Mutating a minibinder against a DUF2255 family protein

The surface this binder covers is built from loops, a strand and short helical stretches, with charged side chains lying among hydrophobic ones. It belongs to a DUF2255 family protein from a Chloroflexota bacterium, possibly a single domain of it.

Target sequence: MTERFPADIQALLAQAEEIEIVTSEHDQGPRHVTIIWPVVDDQGHVLVRSVRGTRGRWFREAVANPSVAILVDGREIPATALVATDEERVAAASRGYRSKYPPGPSVDAMLRDRVLGTTLELVPR

Starting minibinder, 64 residues: SRELLDKLYDYLEKGFDEYKPFFAENIPGFEEIDASAKSKAEKRRALFDILAKLLEELEKEEEQ

Structure prediction before any mutation:
Amino acid sequence: MTERFPADIQALLAQAEEIEIVTSEHDQGPRHVTIIWPVVDDQGHVLVRSVRGTRGRWFREAVANPSVAILVDGREIPATALVATDEERVAAASRGYRSKYPPGPSVDAMLRDRVLGTTLELVPR
Amino acid sequence: SRELLDKLYDYLEKGFDEYKPFFAENIPGFEEIDASAKSKAEKRRALFDILAKLLEELEKEEEQ
């Protein structure tokens, strides 16, 4: 639960404007690949959020089946998706989106109250 | 429109190039964005801004 990705993976995720998350309803089901925006906070937590809120297929699948993967820099990195239920991780994700991406309507959409509950932390698997 | 919103979500999530003719017809300035020398991610962010504005407009309409 407290394990972090290696520092080089954290740096890749912090610098990548977008990554892909691989999700499925269950381990033997079809895999779905979705482009998402990652942030990495000052403690090394990898955080993601659904702009579609709970209607995002990737979010629903990650909650139902936390065994996911990150596609970045040609690599497939196994991860476990954990719903961030604490205010600090949710706030850290919001700070990350504000600082990493140019200000504008897209960042504002990621910061809306209605999507804050779709904040997930990705941890190594 | 809902069709534009749905196609923008699909493009942002999956990168479906087949929607580009629809975007050219329905989004002022799309062809300039698509033809620019910027990265694919930067072009997607420009379209994400358009999506986000559509969402804001729909939310205002629902509050009335």
């Amino acid at each position: 639960m407290t394990e972090r990705f290696p520092a080089d993976i954290q740096a890749l995720l912090a610098q990548a404007e977008e990554i892909e998350i691989v999700t499925s309803e269950h381990d033997q089901g079809p895999r779905h690949v979705t482009i998402i925006w990652p942030v990495v906070d000052d403690q090394g937590h990898v955080l993601v959020r659904s702009v579609r809120g709970t209607r995002g297929r990737w979010f629903r699948e990650a909650v139902a089946n936390p065994s996911v993967a990150i596609l970045v820099d040609g690599r497939e990195i196994p991860a476990t998706a954990l719903v961030a239920t604490d205010e600090e991780r949710v706030a850290a994700a919001s700070r990350g989106y504000r600082s990493k991406y140019p200000p504008g309507p897209s960042v504002d959409a990621m910061l809306r109250d209605r999507v804050l509950g779709t904040t997930l932390e990705l941890v190594p698997r | 429109s809902r069709e534009l919103l749905d196609k923008l979500y699909d493009y942002l999530e999956k990168g479906f190039d087949e929607y580009k003719p629809f975007f050219a017809e329905n989004i002022p300035g799309f062809e300039e964005i698509d033809a620019s020398a910027k990265s694919k991610a930067e072009k997607r962010r420009a379209l994400f801004d358009i999506l986000a504005k559509l969402l804001e407009e729909l939310e205002k309409e629902e509050e009335q």

The binder meets the target through helices 1 and 4. Each step mutates the parent, meaning the best binder so far, and is compared with it. Every structure here, and every gain, loss or tie, is estimated by computation rather than measured.

1. What does D6E do in helix 1? It is predicted to stabilize the complex, and it joins the parent. Binder Asp6 has no lasting contact, whereas Glu6 forms salt bridges with target Arg52 and Arg55, and binder Asp10 now pairs with target Arg52 too. The extra methylene probably helps the carboxylate reach this basic loop.

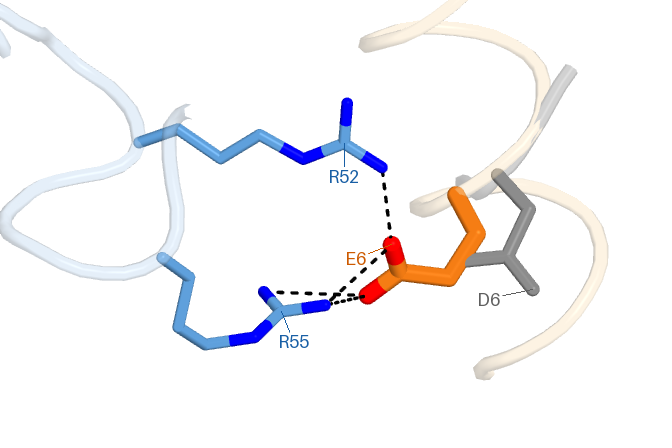
D6E beside target Arg52 and Arg55, with the old side chain gray, the new one orange and target residues blue. The close-ups each come from a single predicted structure, whose polar contacts are dashed; only those that persist from model to model count as bonds in the text.

2. How does L12W+R44N fare? It ranks lower and is dropped. Binder Trp12 rests against target Ile35, which Leu12 only grazes. In helix 4, however, Asn44 trades the arginine's salt bridge with target Glu18 for a hydrogen bond and no longer reaches target Ile35. Losing a long, positive side chain beside an acid may be the cost, though neither mutation is tested alone.

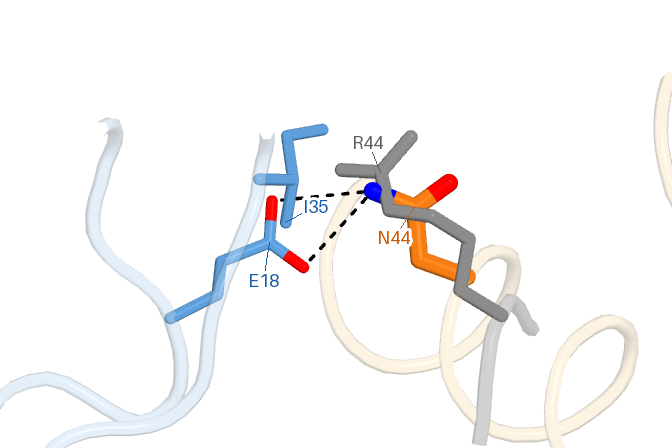
R44N with target Glu18 and Ile35.

3. What happens with F48T in helix 4? The design is predicted to bind far worse, so the parent stands. Binder Phe48 lies against target Trp37, Val51, Ser106 and Met110, while threonine keeps only Ser106. A small, polar, beta-branched side chain seems a poor cover for this largely hydrophobic patch.

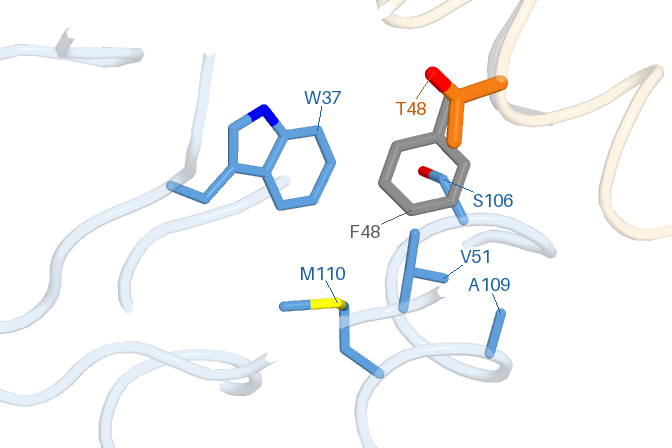
F48T among target Trp37, Val51, Ser106, Ala109 and Met110.

4. Where does K14R+E59P lead? The pair is expected to enhance affinity, and both mutations are carried forward. Binder Lys14 skims target Val33, and its arginine replacement sits near the like charges of target Arg52 and Arg57. In helix 4, Pro59 gives up the salt bridges that glutamate makes with target Arg112 and Arg114. These contacts do not explain the gain.

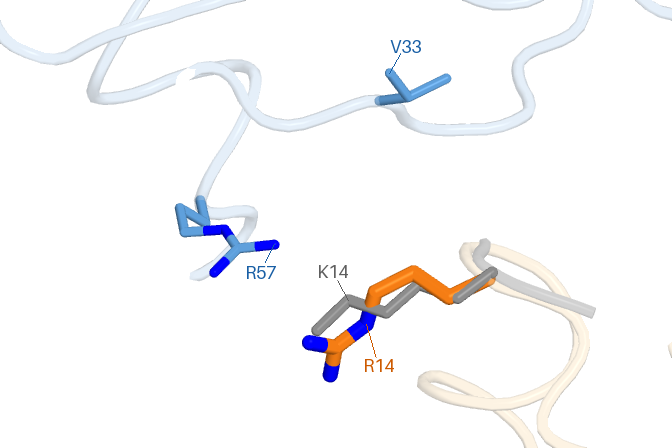
K14R near target Val33 and Arg57.

5. What comes of Y9N+R14F+L55V? It ranks far lower and is set aside. In helix 1, Tyr9 packs against target Val51 and Arg52, but Asn9 holds only the latter, and the salt bridges from binder Glu6 and Asp10 vanish. Binder Phe14 removes a like-charge pairing yet only brushes the target, and Val55 in helix 4 is as marginal as the leucine. Disruption around target Arg52 is a plausible cause, though it cannot be assigned to one mutation.

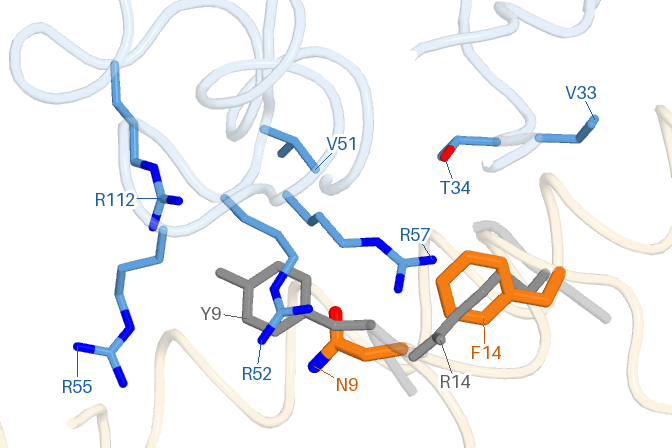
R14F and Y9N with target Val33, Thr34, Val51, Arg52, Arg55, Arg57 and Arg112.

6. What is the effect of E6L+L55A? It is predicted to destabilize the complex and is not kept. Binder Leu6 cannot form the glutamate's salt bridges, and binder Asp10 and Glu13 also lose theirs with target Arg52. Binder Ala55 lacks even the leucine's faint contact with target Ala109 and Arg112. The result fits a need for an acid at position 6, although Ala55 may contribute.

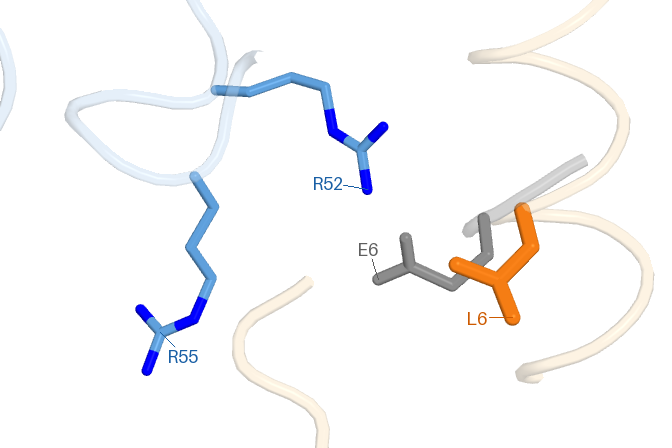
E6L facing target Arg52 and Arg55.

7. How does helix 4 respond to F48L+K53E+L55E? The design is predicted to bind worse, leaving the parent in place. Binder Leu48 keeps target Trp37 and Ser106 but loses Val51 and Met110. Binder Glu53 lies on target Pro105 just as the lysine does, and binder Glu55 gains salt bridges with target Arg55 and Arg114. New ion pairs evidently do not guarantee a gain, and which mutation hurts is unclear.

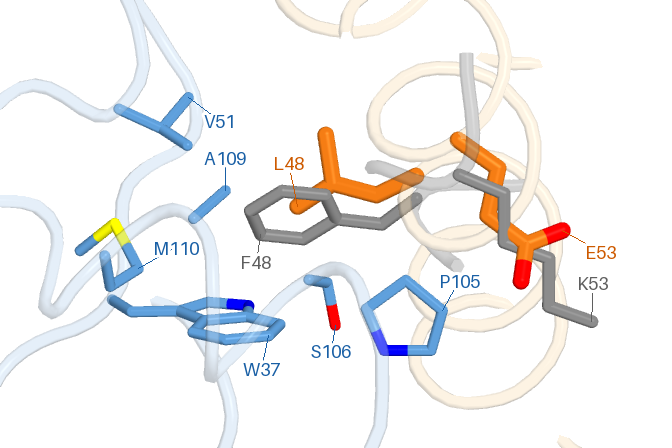
F48L and K53E with target Trp37, Val51, Pro105, Ser106, Ala109 and Met110.

8. What about E6D+R14E+A41K? This set is expected to reduce affinity and is discarded. Binder Asp6 here retains the salt bridges to target Arg52 and Arg55, so reach cannot wholly explain step 1. Binder Glu14 only grazes target Val33 and Arg57. In helix 4, Ala41 nestles against target Glu17 and Glu18, whereas Lys41 touches only Glu18, and binder Arg45 loses its salt bridge to target Glu17. The longer side chain may disturb its neighbor.

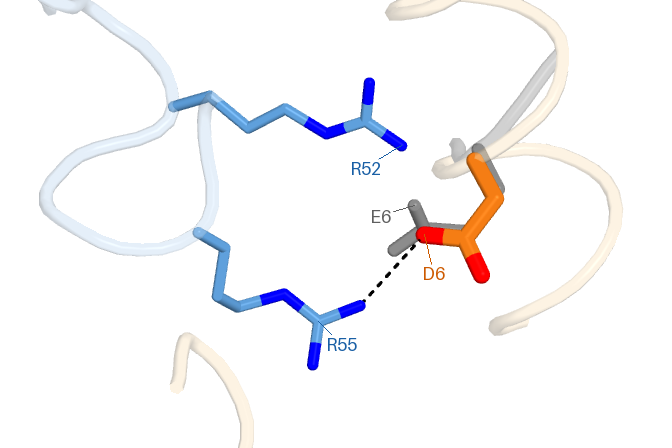
E6D next to target Arg52 and Arg55.

9. What does Y9Q do by itself? It is predicted to destabilize the complex greatly, and the tyrosine stays. Binder Gln9 still meets target Arg52 but not Val51, and binder Glu6 and Asp10 lose their salt bridges, as with Asn9. This suggests that a polar amide cannot support the surrounding ion pairs as the ring does.

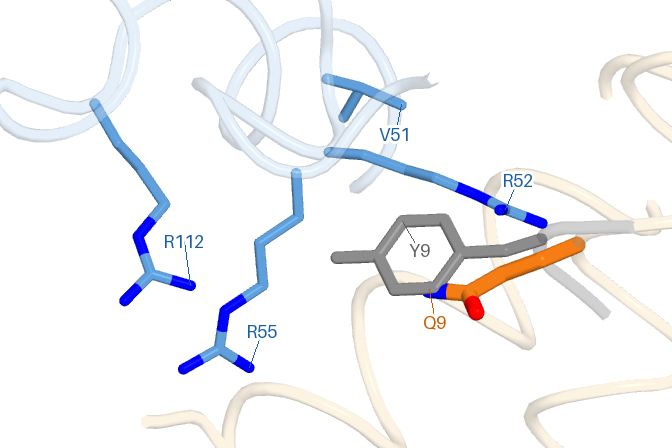
Y9Q with target Val51, Arg52, Arg55 and Arg112.

10. How does R14E+A41K+L55I compare? It ranks lower, so the parent is unchanged. Binder Glu14 turns a like-charge pairing into a salt bridge with target Arg57. But binder Lys41 hardly meets target Glu17 and Glu18, Ile55 has no stable contact, and binder Arg45 again parts from target Glu17. That recurring loss points toward A41K, though R14E accompanies it both times.

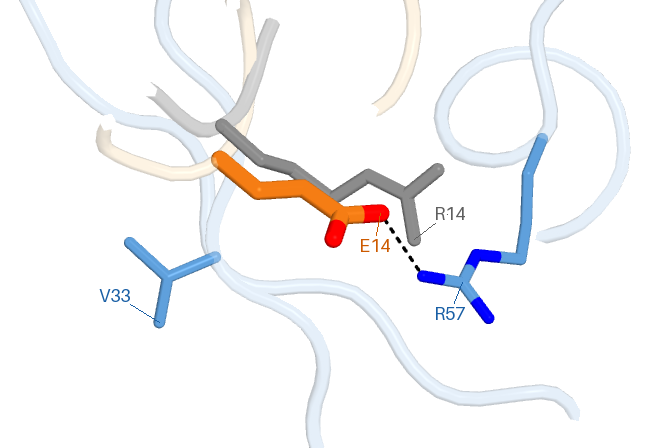
R14E beside target Val33 and Arg57.

11. What follows from Y9Q+L12Y+E63Q? It ranks far lower and goes no further. In the parent, binder Tyr9 meets target Val51 and Arg52, Leu12 skims target Ile35, and Glu63 in helix 4 leans on target Arg114. The mutant cannot be placed reliably on the target, so its contacts are unknown. Y9Q, already costly alone, could account for the drop.

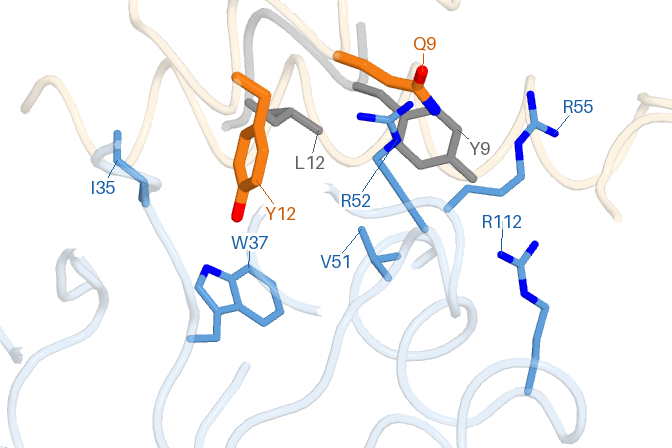
Y9Q and L12Y with target Ile35, Trp37, Val51, Arg52, Arg55 and Arg112.

12. What does L55V do alone? The design is predicted to bind worse, and the leucine remains. Binder Leu55 only brushes target Ala109 and Arg112, and valine makes no persistent contact. Helix 1 is affected too, with binder Glu6 losing target Arg55, Tyr9 losing target Val51 and Asp10 losing target Arg52. The shorter side chain may alter how the whole binder sits.

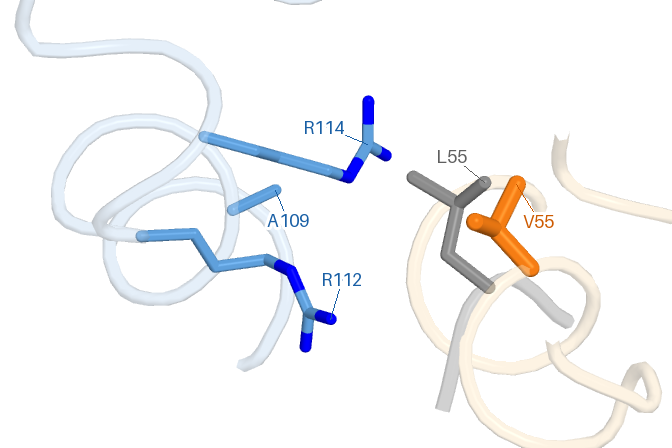
L55V near target Ala109, Arg112 and Arg114.

13. How does Y9Q+K20E+E32G turn out? It is expected to reduce affinity sharply and is rejected. Binder positions 20 and 32, in helices 2 and 3, have no regular target contact before or after. Binder Gln9 barely reaches target Arg52, and the salt bridges from binder Glu6 and Asp10 disappear, echoing Y9Q alone.

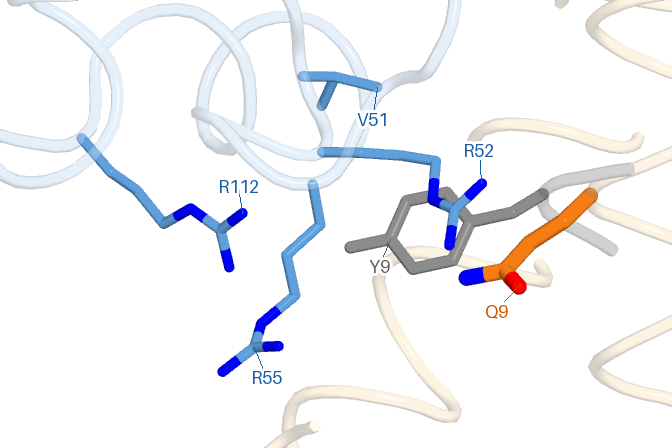
Y9Q alongside target Val51, Arg52, Arg55 and Arg112.

14. What results from D49N+L55S in helix 4? The pair ranks lower and is not adopted. Like the aspartate, binder Asn49 rests on target Pro105 and hydrogen bonds to the backbone and side chain of target Ser106. Binder Ser55 adds a hydrogen bond to target Arg112, with which binder Glu56 now forms a salt bridge. The contacts leave the decline unexplained.

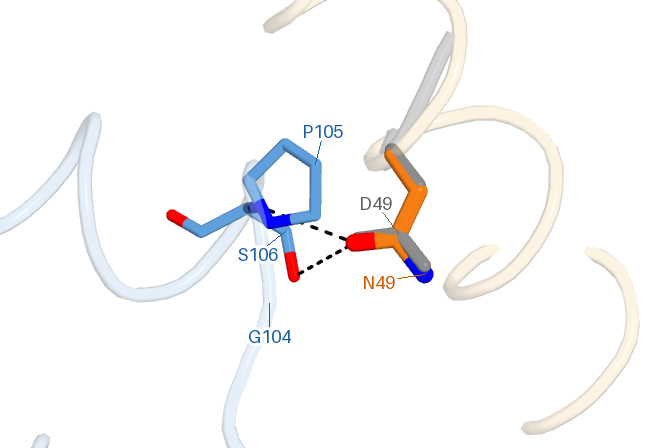
D49N with target Gly104, Pro105 and Ser106.

15. What difference does Y9I make? It ranks about level with the parent, which keeps its tyrosine. Binder Ile9 packs against target Arg52 without Val51. Binder Glu13 loses its salt bridge, but those from Glu6 and Asp10 survive. Since glutamine also misses target Val51 and fares far worse, hydrophobic bulk beside target Arg52 seems to matter more than that contact or an aromatic ring.

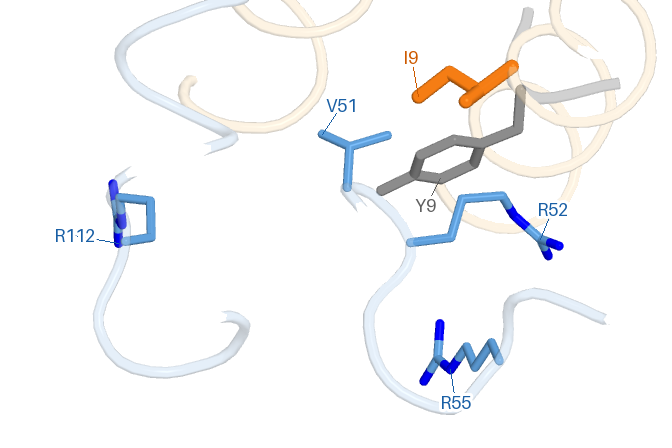
Y9I with target Val51, Arg52, Arg55 and Arg112.

16. What does F48L+L55Y+P59E bring? It is predicted to stabilize the complex and becomes the parent. Restored binder Glu59 forms a salt bridge with target Arg114, and binder Arg14 no longer sits close to target Arg52. Binder Leu48 only lightly touches target Trp37 and Ser106, while binder Tyr55 brushes target Arg55 instead of Ala109 and Arg112. The charge changes may help, but no mutation can take sole credit. Leucine at position 48, unlike threonine, may stay hydrophobic enough to be tolerated.

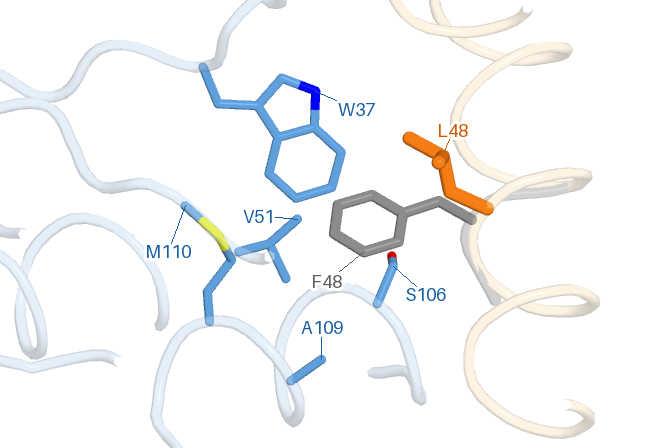
F48L among target Trp37, Val51, Ser106, Ala109 and Met110.

The best design overall comes from step 16 and carries D6E+K14R+F48L+L55Y relative to the start. It ranks far higher than the starting binder, and its interface is modelled with confidence.

Final sequence: SRELLEKLYDYLERGFDEYKPFFAENIPGFEEIDASAKSKAEKRRALLDILAKLYEELEKEEEQ

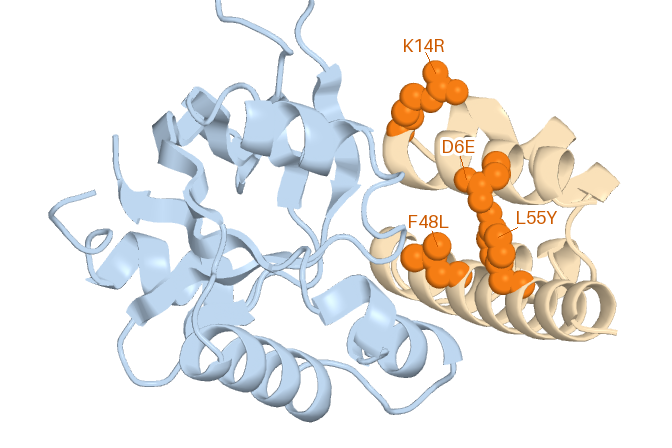
The whole final complex, with the target pale blue, the binder pale orange and side chains that differ from the start as orange spheres.

What does this target want from a binder? In helix 1, the predictions favor acids facing target Arg52 and Arg55, namely Glu6, Asp10 and Glu13, the last also making a backbone hydrogen bond with target Ile35. Among them, position 9 does best with a sizable hydrophobic side chain, tyrosine or isoleucine.

In helix 4, the favored designs keep a small Ala41 and positive Arg44 and Arg45 at target Glu17 and Glu18, while binder Asp49 hydrogen bonds to target Ser106 and Ala52 and Lys53 lie on target Pro105. None of these is tested alone. Phenylalanine, or leucine in some combinations, suits position 48, and leucine or tyrosine suits position 55. Binder Glu59 can pair with target Arg114 but appears optional.

The predictions argue most strongly against polar amides at position 9 and threonine at 48, and also against valine at 55. They warn too against adding a salt bridge at the expense of existing ones.